# Designing a nanobody against gliding motility lipoprotein GldH

The target is GldH from Cytophagales: MNNKQKLVKFLKKSLTISSMLVLSVWVLSCDSNAIFKSYEDLKETNWYVKNIPSFTFEVKDETVPYNIYLLIRNASQYPYNNLYVTRYIYGPDGKQISNRLEEVTLFDPKTGKPLGEGLGDIWDHKVLSTRNYMFPKKGKYTIKLKQYMRQDPLPYVMSVGVSVEKPLPPKQ

The starting nanobody, numbered sequentially along its chain, is: QLQLVESGGGLVQAGGSMRLSCAASGSISNYPLGWHRQAPGKQRELVAAILSGITSYDDSVKGRFTISRDNTKNTVYLQMNSLKVEDTAVYYCARYEPFGSGKYYWGQGTQVTVSS

All structures and binding changes described here are computed predictions, not experimental observations.

## The three CDR loops and the surface around target Arg73

Variant 1 combines G34Y, L51I and Y96R, and it scores below the starting sequence, which remains the parent. In the parent, binder Leu51 rests against target Arg73, Ile122 and Met158, binder Tyr96 lies against target Leu119 and Asp124, and binder Gly34 has no consistent partner. Moving the side-chain branch at position 51 may spoil a close fit, but the variant cannot be placed reliably on the target, so its contacts are unknown.

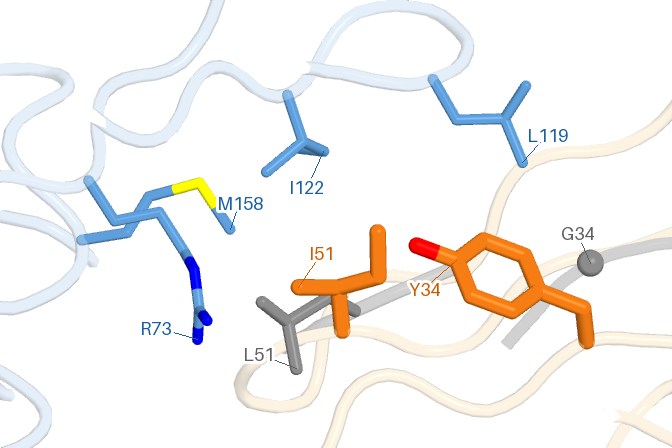
L51I and G34Y are shown with old side chains in gray, new ones in orange, and target Arg73, Leu119, Ile122 and Met158 in blue. Dashes in these pictures mark polar contacts in a single prediction; the text follows the consensus of the predictions, so the two can differ.

With S56T, F99M and G102Y, in variant 2, the modelled interaction gets much weaker. Binder Phe99 normally nestles among target Tyr39, Leu71, Ile72, Arg73, Asp124 and His125, while its backbone hydrogen-bonds to Lys37 and Asp124. Binder Ser56 hydrogen-bonds to target Asp121, and the backbone of binder Gly102 to target Glu117. No dependable binding mode emerges, and although flexible methionine may substitute poorly for a flat ring, any of these mutations could be responsible.

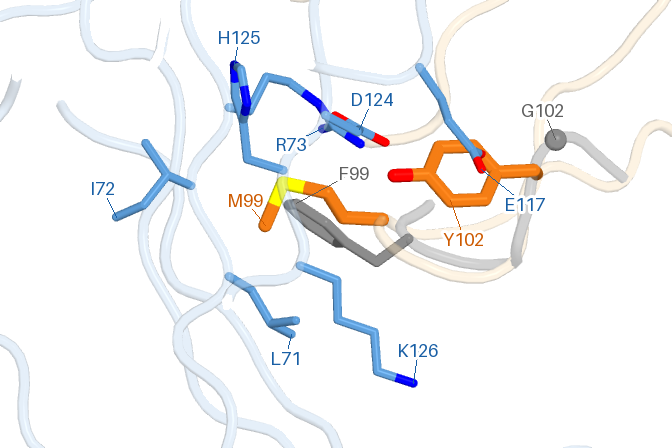
F99M and G102Y are overlaid on the parent pose near target Leu71, Arg73, Glu117 and Asp124.

Variant 3, carrying G34A, A49F and P98E, scores far below the parent. Binder Ala49 sits against target Leu119, where a phenyl ring may not fit. Binder Pro98 leans on target Tyr39 and makes a backbone hydrogen bond to Lys37, so glutamate replaces a rigid contact residue with a flexible, charged one. Both explanations are tentative because the new complex is poorly defined.

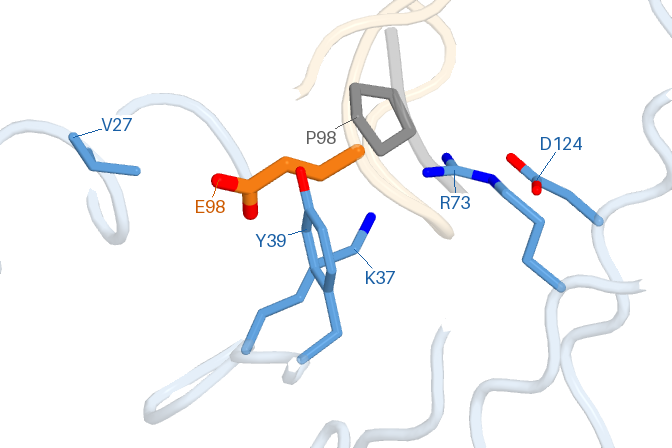
P98E is overlaid on the parent pose beside target Lys37, Tyr39, Arg73 and Asp124.

Variant 4 introduces S56G, F99Y and G102A, and the predicted interaction weakens sharply. Glycine removes the binder Ser56 hydroxyl that bonds to target Asp121, while tyrosine adds a hydroxyl to the closely surrounded ring at binder position 99. Burying a polar group without a partner is generally costly, though the variant's placement is too uncertain to show whether that happens here.

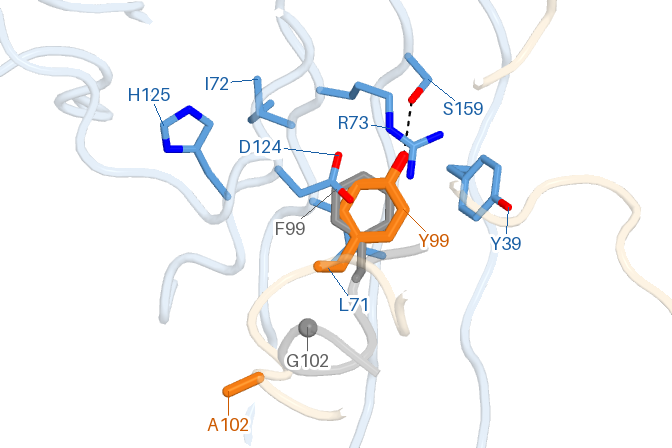
F99Y and G102A appear with target Tyr39, Leu71, Arg73 and Asp124.

G34K, I50V and F99Y put variant 5 far below the parent. Binder Ile50 only grazes target Ile122, and binder Gly34 makes no lasting contact, so Phe99 is the only major contact residue altered. Its new hydroxyl is again a suspect, but a long lysine at position 34 could also disturb the nanobody itself. There is no trustworthy geometry to separate these possibilities.

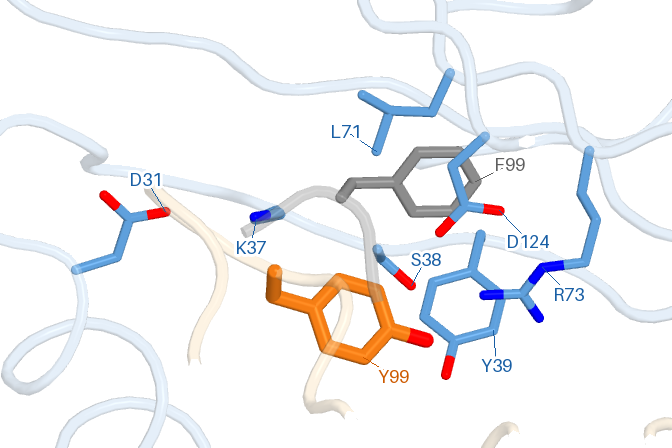
F99Y is superimposed on the parent pose among target Lys37, Tyr39, Leu71 and Arg73.

In variant 6, N30D, Y96N and F99Y make the modelled interaction weaker. Binder Asn30 bonds to target Tyr39 through its backbone, which aspartate could in principle still do. Asparagine at binder position 96 offers less surface than tyrosine to target Leu119 and Asp124. The new contacts are unresolved, but the drop is smaller than in the other F99Y variants, suggesting that the accompanying mutations matter too.

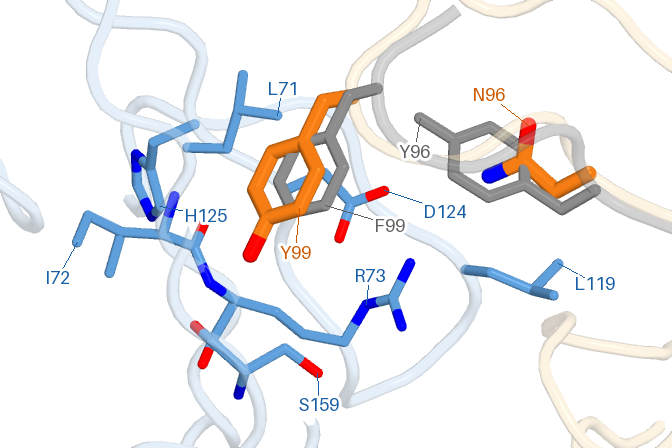
F99Y and Y96N are laid onto the parent pose with target Leu71, Arg73, Leu119 and Asp124.

## CDR3 and its neighbours near target Lys37 and Tyr39

Variant 7 carries N30G, P98Y and G100E, and it scores above the parent. Binder Gly30 loses the backbone bond to target Tyr39 and only brushes Tyr39, Asp41 and Arg73. Binder Tyr98 lies against target Asp124, giving up proline's contacts with Lys37 and Tyr39. Binder Glu100, like the glycine before it, makes only marginal contact with target Lys37, although their opposite charges may help. These contacts do not clearly explain the gain. All three mutations pass into the new parent sequence.

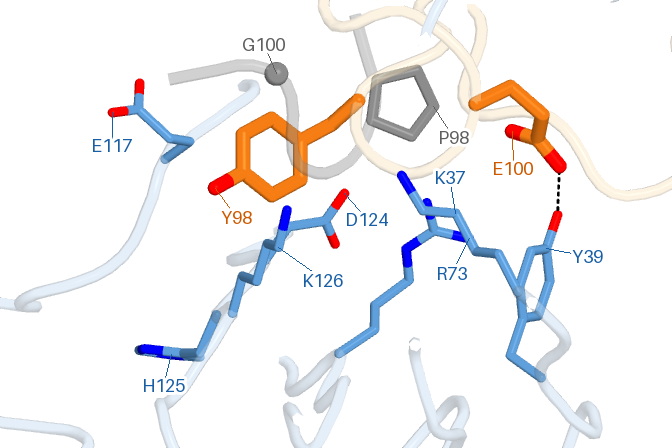
P98Y and G100E are shown with target Lys37, Tyr39, Arg73 and Asp124.

Pairing S56L with F99M, variant 8 scores far below this new parent. In the parent, binder Phe99 contacts target Tyr39, Leu71, Arg73 and Asp124, and binder Ser56 bonds to both the backbone and side chain of target Asp121. A leucine side chain cannot form those bonds, and methionine lacks an aromatic face. Either loss could explain why no convincing complex is predicted.

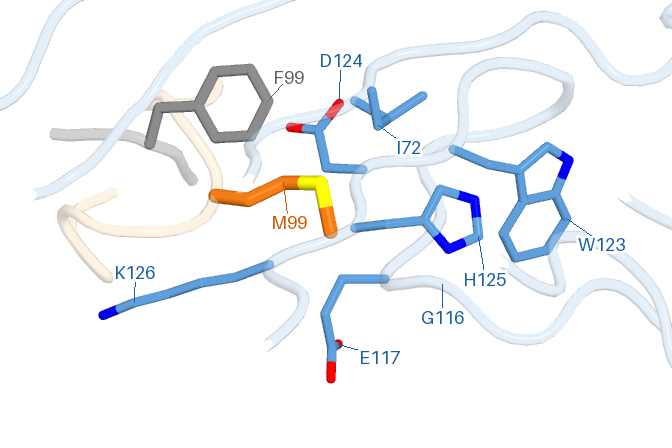
F99M is overlaid on the parent pose near target Ile72, Glu117, Asp124 and His125.

Variant 9 makes the mutations G30L, S56K and Y104W, and its modelled interaction is much weaker. Each side chain grows: binder position 30 near target Tyr39, position 56 against target Gly120 and Asp121, and position 104 against target Leu119. Lysine might seem a natural partner for Asp121, but serine's short reach may suit that turn better. With the binding mode uncertain, crowding at any of the three sites is plausible.

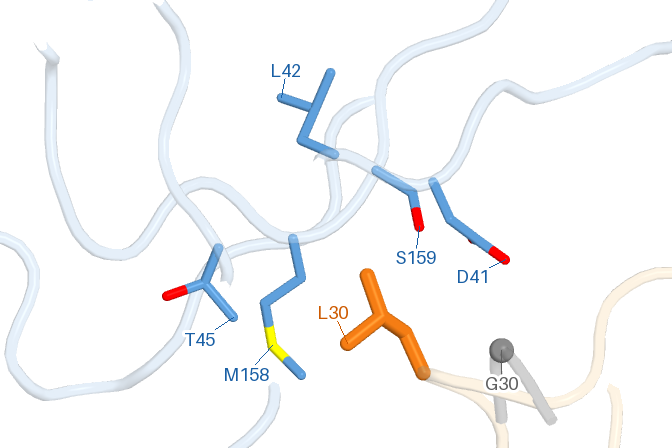
G30L appears with target Asp41, Leu42, Thr45 and Met158.

E100V and S101A leave variant 10 scoring below the parent. Binder Val100 skims target Lys37 much as glutamate does, and binder position 101 has no stable partner before or after. The nanobody shifts on the target, but the local contacts offer little explanation. Losing a negative charge near Lys37, or altering the loop's preferred shape, may contribute.

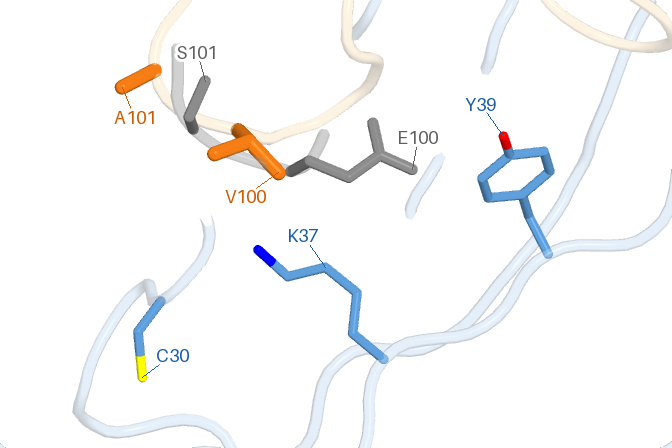
E100V and S101A are drawn with target Cys30, Lys37 and Tyr39.

For variant 11, with L51I, Y98F and E100R, the predicted interaction gets far weaker. Binder position 98 loses its hydroxyl beside target Asp124, and position 100 turns positive near target Lys37, which may repel it. L51I again reshapes a side chain that fits against target Arg73, Ile122 and Met158. Neither L51I variant gives a reliable complex, but neither tests that mutation alone.

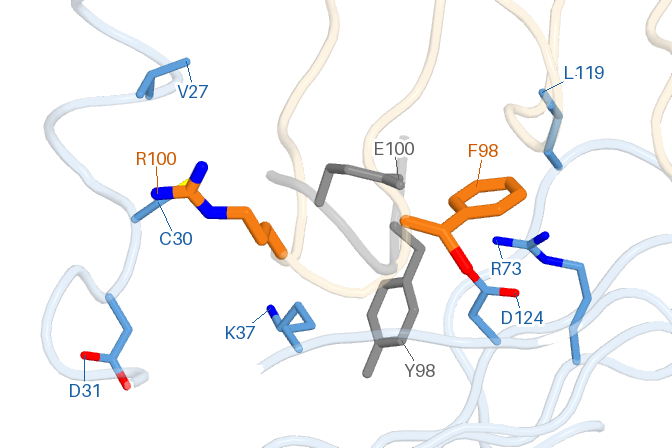
Y98F and E100R are shown with target Asp31, Lys37, Arg73 and Asp124.

## CDR1, CDR2 and the target's Leu119 to Ile122 turn

Variant 12 combines P32Y, E100I and S101I and falls far below the parent. Binder Pro32 rests on target Arg73 and probably stiffens CDR1, whereas tyrosine is bulkier and frees the backbone. The two isoleucines make a polar stretch of CDR3 hydrophobic and remove the charge near target Lys37. Either loop could be at fault, as the variant's orientation is undetermined.

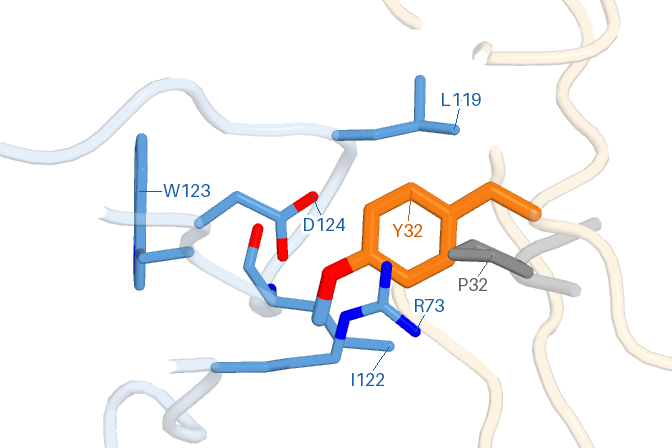
P32Y is drawn with target Arg73, Leu119, Ile122 and Asp124.

When P32Y accompanies Y96R, in variant 13, the modelled interaction gets much weaker. These mutations replace the binder proline against target Arg73 and the binder tyrosine against target Leu119, and no well-defined complex results. A second large loss with P32Y suggests that position 32 needs a compact residue, although Y96R also appears in an earlier losing variant.

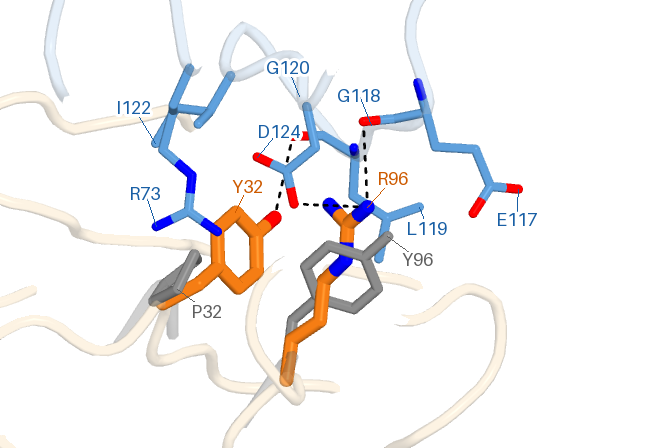
Y96R and P32Y appear with target Arg73, Glu117, Leu119 and Ile122.

Variant 14 contains S56R, F99L and K103L, and it scores far below the parent. Binder Lys103 has no regular target contact in the parent, so the other sites are likelier causes. Arginine may be too long to reproduce serine's bonds to target Asp121, and leucine, though hydrophobic, may not fill the ring's place between target Tyr39, Leu71 and Arg73. The prediction is too ambiguous to confirm either idea.

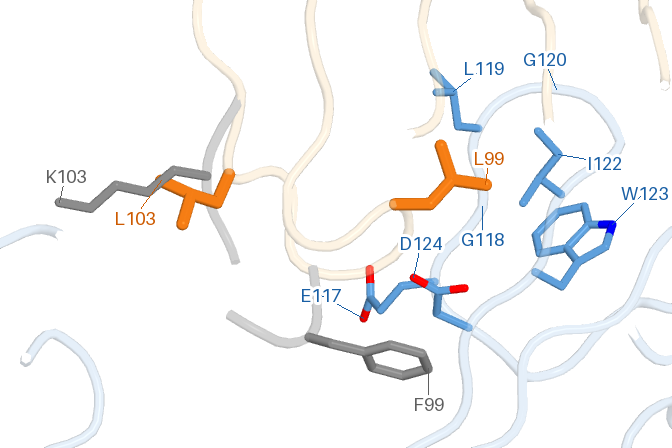
F99L and K103L are superimposed on the parent pose with target Glu117, Leu119, Ile122 and Asp124.

With L33V and T55I, in variant 15, the modelled interaction gets stronger. Before and after, binder position 33 only grazes target Leu119, and position 55 only grazes target Asp121. The nanobody as a whole shifts, however: binder Pro32 gains contact with target Leu119 and Ile122, binder Ile54 also reaches Ile122, and binder Leu46 leaves Leu119. The benefit therefore seems indirect, perhaps arising from better seating of the neighbouring residues. Both mutations join the parent sequence.

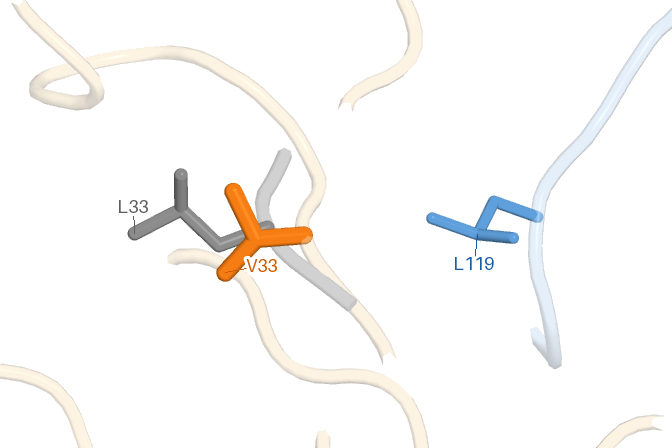
L33V is shown beside target Leu119.

## The base of CDR3 and target Glu117

Variant 16 introduces Y96K, Y98P and Y104E, and it scores above the parent. In the shifted parent, binder Tyr96 lies along target Glu117, Gly118, Leu119 and Asp124 and hydrogen-bonds to the Glu117 backbone. Lys96 keeps contact with Glu117 and Leu119 and forms a salt bridge with Glu117, a role suited to its hydrocarbon stem and charged tip. Restoring binder Pro98 trades tyrosine's contacts with target Glu117 and Asp124 for one with Tyr39.

Binder Glu104 has no persistent partner, giving up tyrosine's bond to the target Gly118 backbone and its contact with Leu119. Elsewhere, binder Leu46 returns to target Leu119, and binder Phe99 regains target His125. The salt bridge is a plausible source of the gain, but its effect is not isolated, and all three mutations are kept.

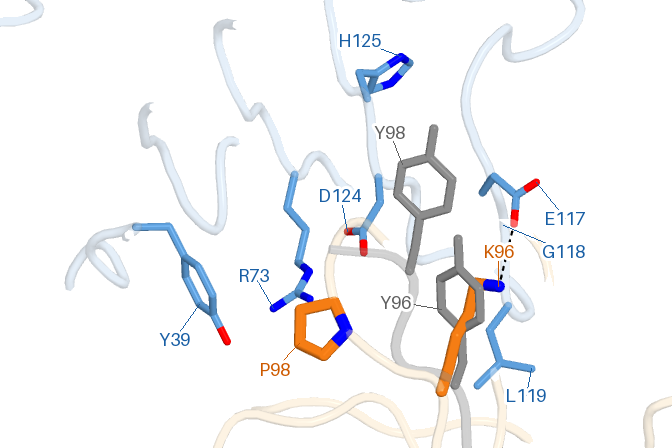
Y96K and Y98P are drawn with target Tyr39, Glu117, Leu119 and Asp124.

## The complete interface

Variant 16 is the best design overall, scoring far above the start with a confidently predicted interface. It carries N30G, L33V, T55I, Y96K, G100E and Y104E.

Its sequence is: QLQLVESGGGLVQAGGSMRLSCAASGSISGYPVGWHRQAPGKQRELVAAILSGIISYDDSVKGRFTISRDNTKNTVYLQMNSLKVEDTAVYYCARKEPFESGKEYWGQGTQVTVSS

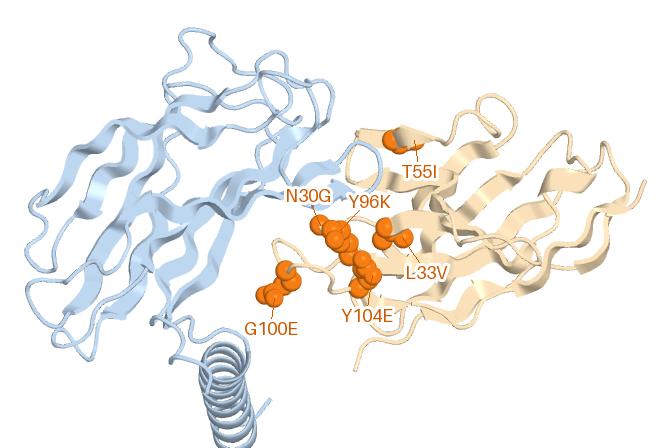
The final complex shows the target in pale blue, the binder in pale orange, and side chains that differ from the start as orange spheres.

The predictions favor a binder built around Phe99, with its ring among target Tyr39, Leu71, Ile72, Arg73, Asp124 and His125 and its backbone bonded to Lys37 and Asp124. Nonpolar side chains support it: binder Pro32, Leu51 and Ile54 cover the patch formed by target Arg73, Ile122 and Met158, binder Leu46 and Ala49 meet target Leu119, and binder Pro98 meets target Tyr39. Binder position 56 favors a small hydrogen-bonding serine against target Gly120 and Asp121.

Around this core, the favored CDR3 is polar and charged. Binder Lys96, Ser101 and the Gly102 backbone engage target Glu117. Binder Lys103 pairs with target Asp31, and binder Glu100 pairs with target Lys37 despite lying near the like charge of Asp31.

The predictions disfavor variants that replace Phe99 or Ser56, even conservatively, put isoleucine at position 51, add aromatic bulk at 32, 49 or 102, substitute Gly34, or remove Glu100 once it is present. Because every mutation is tested in combination, these cautions are inferences, best supported at positions 56 and 99. Overall, the predictions favor preserving the central contacts while adjusting their neighbours and matching the target's surrounding charges.